User: What is the target, and where does the binder sit?

Reply: It is a TfoX/Sxy family protein from Actinomycetes, possibly a single domain of it. The site combines strands and loops with one helix position, mixing methionines and aromatic side chains with positively charged ones.

User: The binder is a 120-residue nanobody, and numbering runs sequentially along each chain.

Target: MELLDRVRTLLPDAEEKRMFGGVSFMVEGAMAVAVGPDGLMVRVDRAERESLLDRPGVAEQRMGERVMGGWVRVDAGALAEDAVLREWVGRVVA

Starting nanobody: QVQLQESGGGSVQAGGSLRLSCVASGSISSLAEMDWYRQAPGKQRELVAGIIGGGPTFYGDFVKGRFTISRDNAKNTVYLQMDSLKPEDTAVYYCAARDVDEDGGLYEYWGHGTQVTVSS

Computed backbone of the complex, before any changes:
């Protein structure tokens, strides 16, 4: 199953918007995750961001030279297991 | 706050070309995404093309290689080169800018639109 469909299963009621060459999911009126060809852009707690960046397959989310400090990018390879994907998506619904 | 102004619209015969411009009142280099949308009378607004802050571009399925989005950060301008125009491309074309903050707040800015008319 493609990553987009897996995220749709986890966020069945979220509004989808076509953005960033992929699909962004809105939760409670705010953008929470965006699914692209290479993985996820995920909104995270700023206090946790530095520790999350130490995880394999997790990197700063950048827009050109701009670092997006409330976000991380998670490579698709790091999301192969459903439990891992559920953890990442669960952060934006909790 | 970003203000956007489109230009370059007009009338052209089928098979012709137009180049649309969108000038921003502020720096576009920090925005998450710049897009072109279009809306024909009685139809929903639809994505034409987008360019992400890091440079990647994407297009609506109907474009099929006929249009090219580009940007010039020094001029705070985004362009849409439109080639092989068809009568069904007739619409008002809107420039849009999008940003997302650290709390997921989505900010959208829209231009006034420019008319493109393609006659057979």
């Amino acid at each position: 199953m493609e990553l987009l469909d897996r995220v749709r299963t986890l966020l069945p009621d979220a509004e989808e918007k076509r953005m960033f060459g992929g699909v962004s999911f809105m939760v409670e009126g705010a953008m929470a995750v965006a699914v692209g060809p290479d993985g996820l852009m995920v909104r995270v707690d700023r206090a946790e961001r530095e520790s999350l960046l130490d995880r394999p397959g997790v990197a700063e989310q950048r827009m050109g030279e701009r670092v997006m400090g409330g976000w991380v990018r998670v490579d698709a390879g790091a999301l192969a297991e459903d439990a891992v994907l559920r953890e990442w998506v669960g952060r934006v619904v909790a | 706050q970003v203000q956007l102004q489109e230009s370059g619209g007009g009338s052209v015969q089928a098979g012709g070309s137009l180049r649309l411009s969108c000038v921003a009142s502020g720096s576009i280099s920090s925005l998450a995404e710049m897009d072109w949308y279009r809306q024909a009378p009685g139809k929903q607004r639809e994505l034409v093309a987008g360019i992400i802050g890091g440079g990647p571009t994407f297009y609506g399925d109907f474009v099929k290689g006929r249009f090219t989005i580009s940007r010039d950060n020094a001029k705070n301008t985004v362009y849409l080169q439109m080639d092989s125009l068809k009568p069904e491309d007739t619409a008002v074309y809107y420039c849009a800018a999008r940003d997302v903050d650290e709390d997921g707040g989505l900010y959208e800015y829209w231009g006034h639109g420019t008319q493109v008319t393609v006659s057979s």

How do they meet?

Reply: The structures are computed, and every verdict on binding is a prediction drawn from the modelled interface, not a measurement. The binder's A32, E33, I52 and F58 gather around target F20. Its CDR3 lies against target M19, M26 and M31 and forms salt bridges with K17, R46 and R66. Each candidate is compared with the baseline, the best design so far.

User: What does G53L+D101W do to the nanobody?

Reply: It is expected to hurt. In CDR2, G53 only grazes target M63 and G64, whereas leucine rests on M63 and makes a backbone hydrogen bond with G64. In CDR3, position 101 keeps its backbone bond to target W71, but binder D103 loses its salt bridge to target R46. The bulky tryptophan may disturb the loop, though the substitutions cannot be separated.

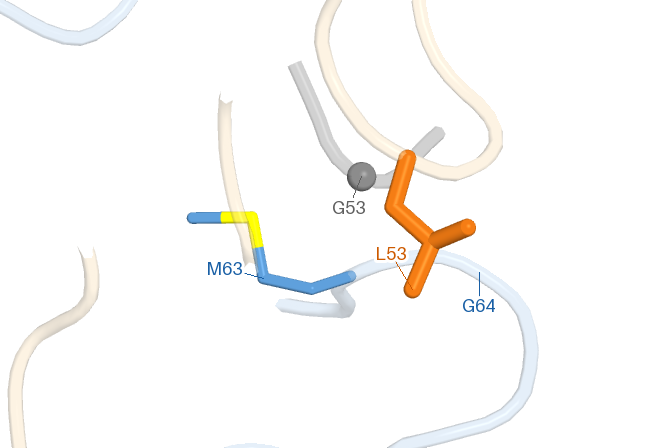
G53L beside target M63 and G64, with the old side chain gray, the new one orange and target residues blue. The close-ups each come from a single predicted structure, whose polar contacts are dashed; the discussion ignores those that don't recur across predictions.

User: What about A32R+Y59F?

Reply: This is expected to be a much weaker binder, with no reliable placement on the target. A32 in CDR1 normally nestles against target F20 and M63, while Y59 in CDR2 makes no lasting contact. A long, charged arginine plausibly fits that hydrophobic spot poorly.

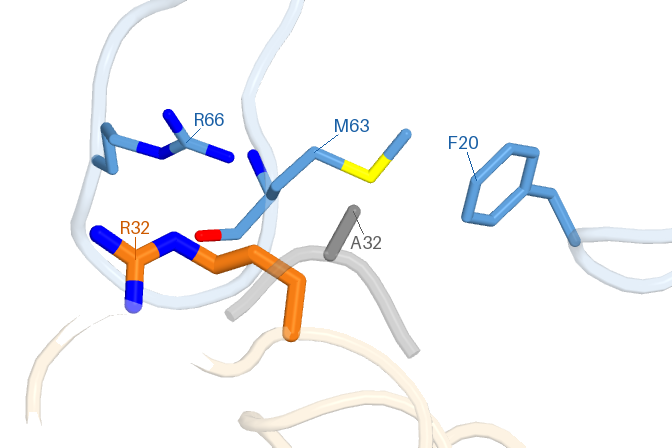
A32R with target F20, M63 and R66.

User: And G53S+Y59S?

Reply: Predicted binding is about unchanged, so the baseline stays. Serine 53 adds a backbone hydrogen bond with target G64, to no evident benefit, and position 59 remains out of contact. Tolerance of serine at 59 points toward A32R as the earlier problem.

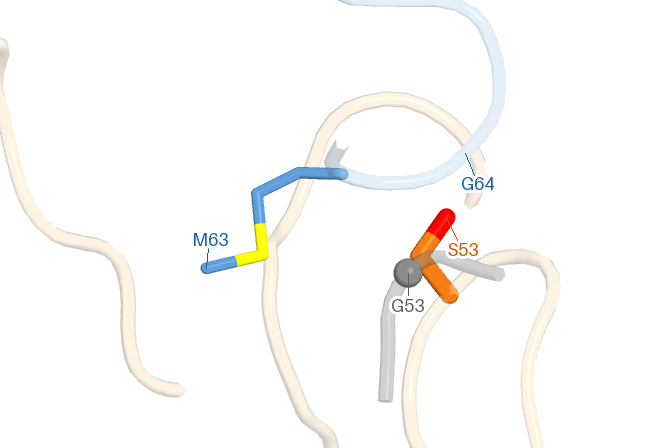
G53S with target M63 and G64.

User: How does G54K+D101S fare?

Reply: The pair is expected to hurt badly, leaving the binding arrangement uncertain. Binder G54 only brushes target M63 and G64, and D101 bonds to target W71 through backbone. Either substitution might alter its loop's shape, but those contacts do not explain the loss.

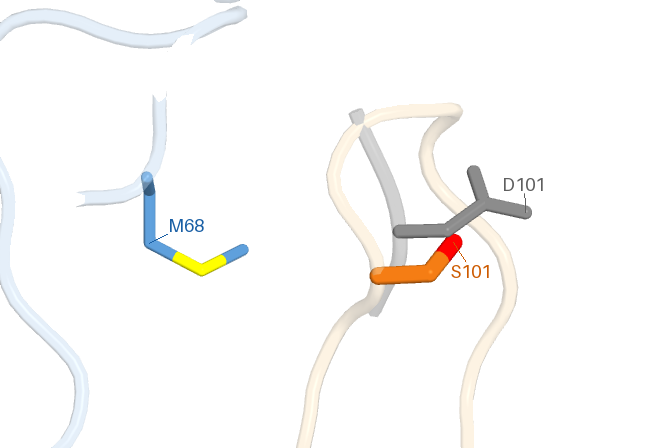
D101S with target M68.

User: What happens with E33Y+V100Q?

Reply: A far weaker binder is expected, again without a dependable pose. E33 in CDR1 normally hydrogen bonds to the backbone of target F20, and V100 in CDR3 sits against target M31. Tyrosine may be too large to reproduce that bond, and glutamine brings a polar group into hydrophobic surroundings.

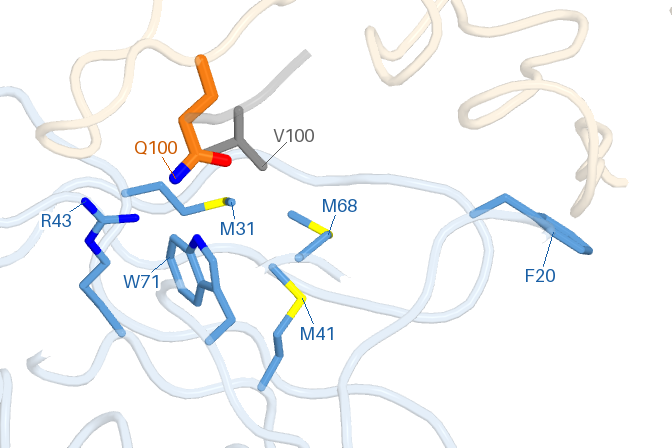
V100Q among target F20, M31, M41, R43, M68 and W71.

User: How about L31I+F58T?

Reply: That is expected to hurt. Position 31 in CDR1 goes from no stable contact to skimming target R66. In CDR2, the F58 ring covers target F20 and G21, while threonine scarcely reaches G21. Losing a broad hydrophobic surface is the likelier cause.

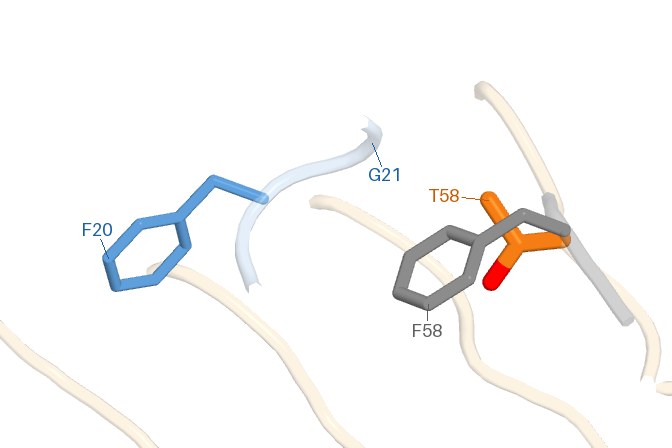
F58T with target F20 and G21.

User: What is the prediction for E33G+D103S?

Reply: It is expected to be a weaker binder. Glycine 33 gives up the hydrogen bond and most of the packing with target F20. Serine 103 in CDR3 keeps a backbone bond to target R43 but cannot form the salt bridge with R46. Binder R98 also loses its bond to target R18, so no single loss can be blamed.

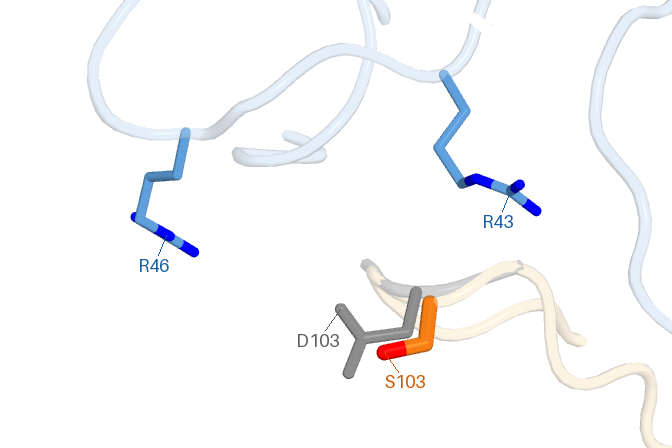
D103S with target R43 and R46.

User: And R98K+L106F, both in CDR3?

Reply: Together they are expected to help, and this becomes the baseline. Lysine keeps arginine's hydrogen bond to the backbone of target R18, though not its packing on M19. Leucine 106 lies against target K17, M19 and M26, whereas phenylalanine meets K17, M19 and M31. Binder V100 now reaches M19 too. Flexible methionines often accommodate aromatic rings well, which may explain the gain, but neither substitution is isolated.

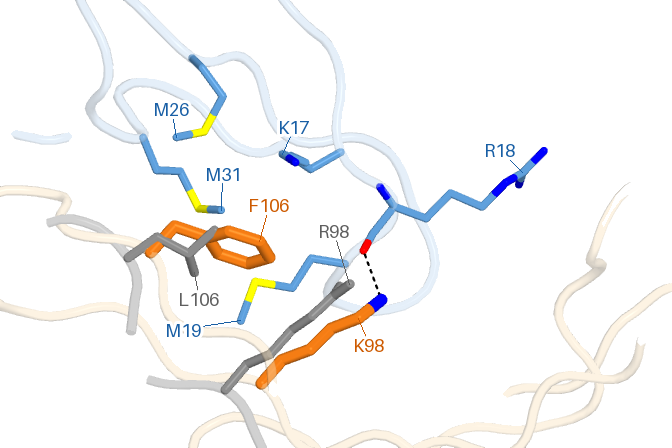
L106F and R98K with target K17, R18, M19, M26 and M31.

User: From there, what does K98E+V100M do?

Reply: It is expected to hurt a great deal. Glutamate 98 cannot donate lysine's hydrogen bond to the target R18 backbone. Methionine 100 keeps target M31 and trades M19 for M41, M63 and W71, but binder D101 loses its bond to W71, and E33 and F58 lose packing. The longer side chain may reach further at its neighbours' expense.

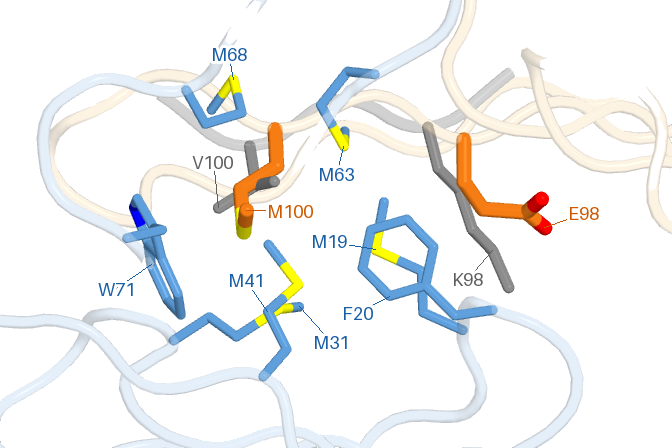
V100M and K98E with target M19, F20, M31, M41, M63, M68 and W71.

User: What about L31K+E102D?

Reply: This candidate is expected to be a stronger binder, and both substitutions carry forward. Lysine 31 lies along target R66, which leucine hardly reaches. In CDR3, aspartate 102 keeps the salt bridge to target R46 and adds a hydrogen bond to the G69 backbone. The shorter acid may fit that glycine loop better, although the credit is shared. The gain comes despite binder S30 and A32 losing contacts.

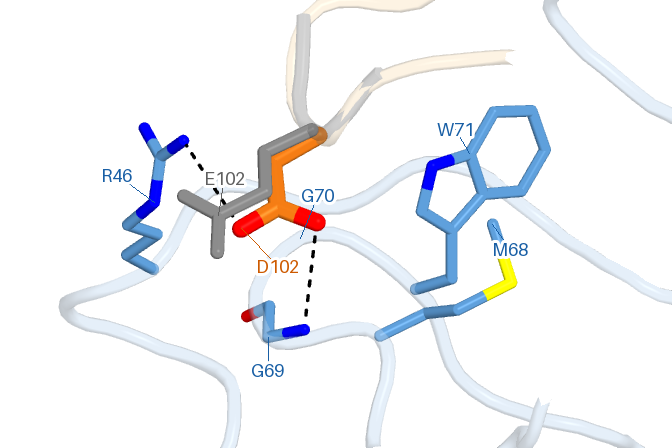
E102D with target R46, M68, G69, G70 and W71.

User: What does D103Y do alone?

Reply: It is expected to make little difference and is not kept. The salt bridge to target R46 disappears, and tyrosine only grazes target A30, R43 and R46. That bridge seems dispensable here, perhaps because binder D102 already pairs with R46.

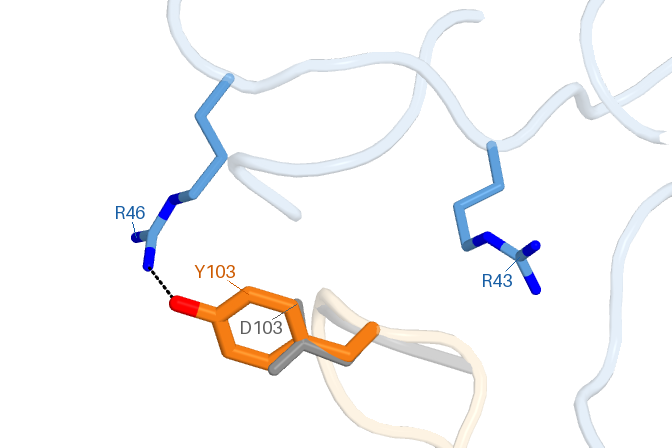
D103Y with target R43 and R46.

User: And G54D+D103Y?

Reply: Predicted binding again stays level, and the baseline stands. Tyrosine 103 behaves as before. Position 54, previously without a steady partner, now puts a negative charge near target E65. Any repulsion appears to cost little, and glycine is evidently not required there.

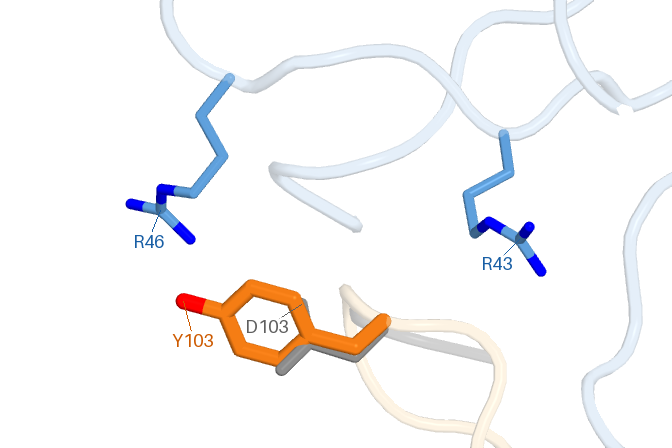
D103Y, from the G54D+D103Y candidate, with target R43 and R46.

User: How does I52L+F58M in CDR2 compare?

Reply: A weaker binder is expected. Position 52 switches its packing from target M63 to F20, while methionine 58 keeps G21 but loses F20. Alongside F58T, this suggests that an aromatic ring suits position 58, though both candidates carry a second substitution.

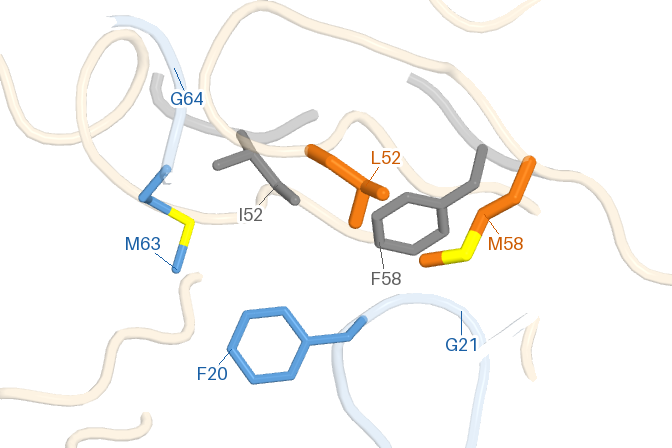
F58M and I52L with target F20, G21, M63 and G64.

User: What about D99T+V100E in CDR3?

Reply: These are expected to hurt severely, and no trustworthy pose emerges. Threonine cannot keep D99's salt bridge with target R66. Glutamate introduces a charge where V100 is tucked against target M19, F20 and M31. Either could be costly.

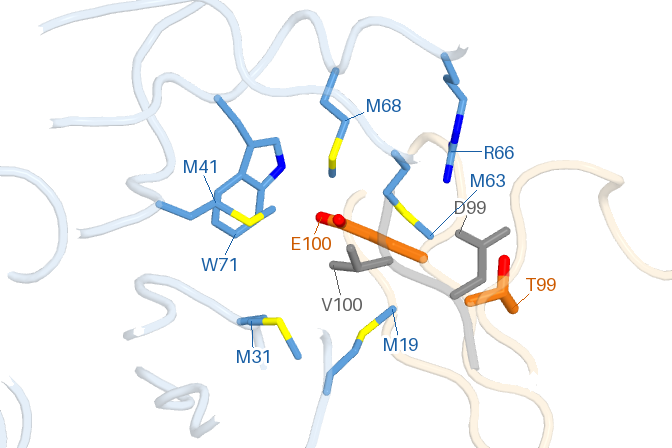
V100E and D99T, laid onto the baseline's pose, with target M19, M31, M41, M63, R66, M68 and W71.

User: What does G55A do?

Reply: It is expected to help and joins the baseline. Neither residue at this CDR2 position makes a lasting target contact. Elsewhere, binder F58 moves from target F20 and G21 to R18, framework L47 also meets R18, and V100 leaves target M19. Alanine may restrict the loop's flexibility, but the contacts alone do not explain the gain.

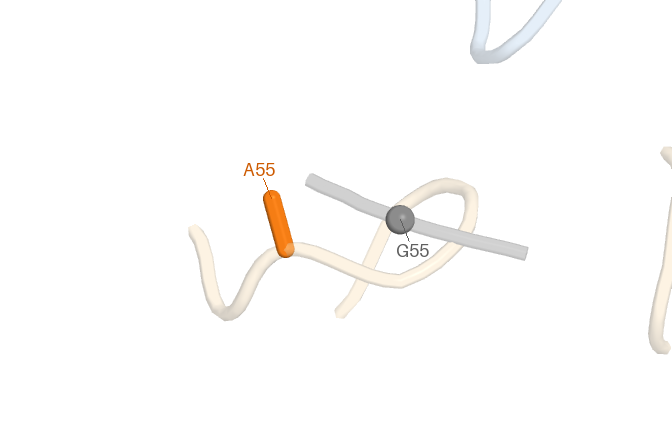
G55A, with no target residue close enough to be drawn.

User: And T57Q, in the same loop?

Reply: That one is expected to be a weaker binder. Threonine lightly touches target G21, and glutamine holds no contact. Binder F58 returns to target F20 and G21, both it and L47 leave R18, and I52 loses F20. This largely undoes the shift seen with G55A, suggesting that threonine supports that arrangement.

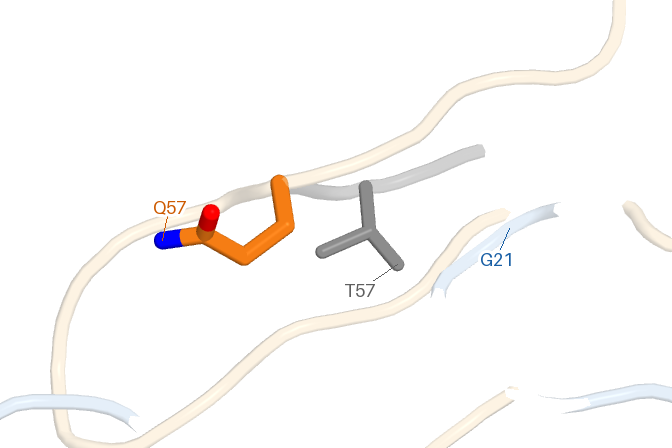
T57Q with target G21.

User: What happens with D102E+F106L?

Reply: Restoring these starting residues is expected to hurt. Glutamate keeps the salt bridge to target R46 but loses aspartate's hydrogen bonds to the G69 and G70 backbone. Leucine meets the same target residues as phenylalanine, and binder K98 loses its bond to target R18. This supports keeping D102 and F106, without separating their contributions.

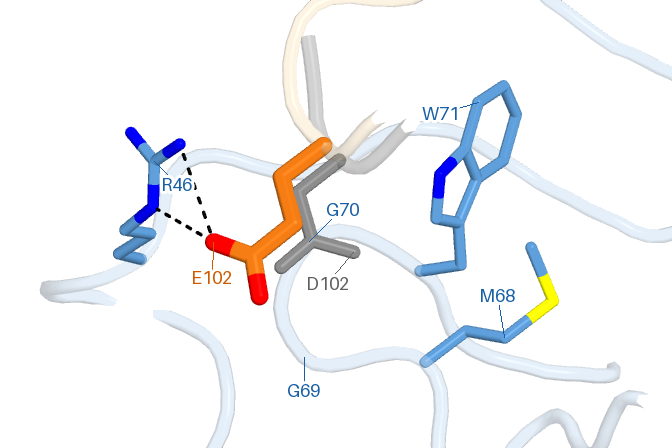
D102E with target R46, M68, G69, G70 and W71.

User: Which design comes out best overall?

Reply: The one carrying L31K+G55A+R98K+E102D+L106F. It is expected to be a far stronger binder than the starting nanobody, and its interface is modelled with confidence.

Final nanobody: QVQLQESGGGSVQAGGSLRLSCVASGSISSKAEMDWYRQAPGKQRELVAGIIGGAPTFYGDFVKGRFTISRDNAKNTVYLQMDSLKPEDTAVYYCAAKDVDDDGGFYEYWGHGTQVTVSS

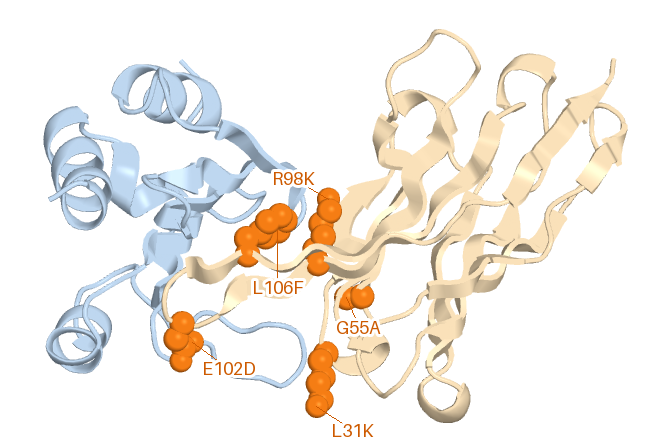
The final complex, with the target pale blue, the binder pale orange and side chains that differ from the start as orange spheres.

User: So what does this target want from a binder?

Reply: The predictions favor hydrophobic packing bordered by well-placed polar groups, though most evidence comes from paired substitutions. On the binder, that means a compact valine at 100 against target F20 and M31, a phenylalanine at 106 over K17, M19, M26 and M31, and an isoleucine at 52 against F20 and M63. An aromatic ring at 58 joins L47 on target R18.

For polar contacts, they favor aspartates at 99 for target R66 and at 102 for R46 and the G69 and G70 backbone. Binder E33 and K98 hydrogen bond to the backbone of target F20 and R18, respectively, while D101 and G104 use their own backbone to meet target W71 and M31. K31, A55 and T57 are worth keeping, and positions 54, 59 and 103 tolerate some change.

They argue against arginine at 32, replacing E33 or D101, an acid at 98, longer or polar side chains at 100, and removing the ring at 58.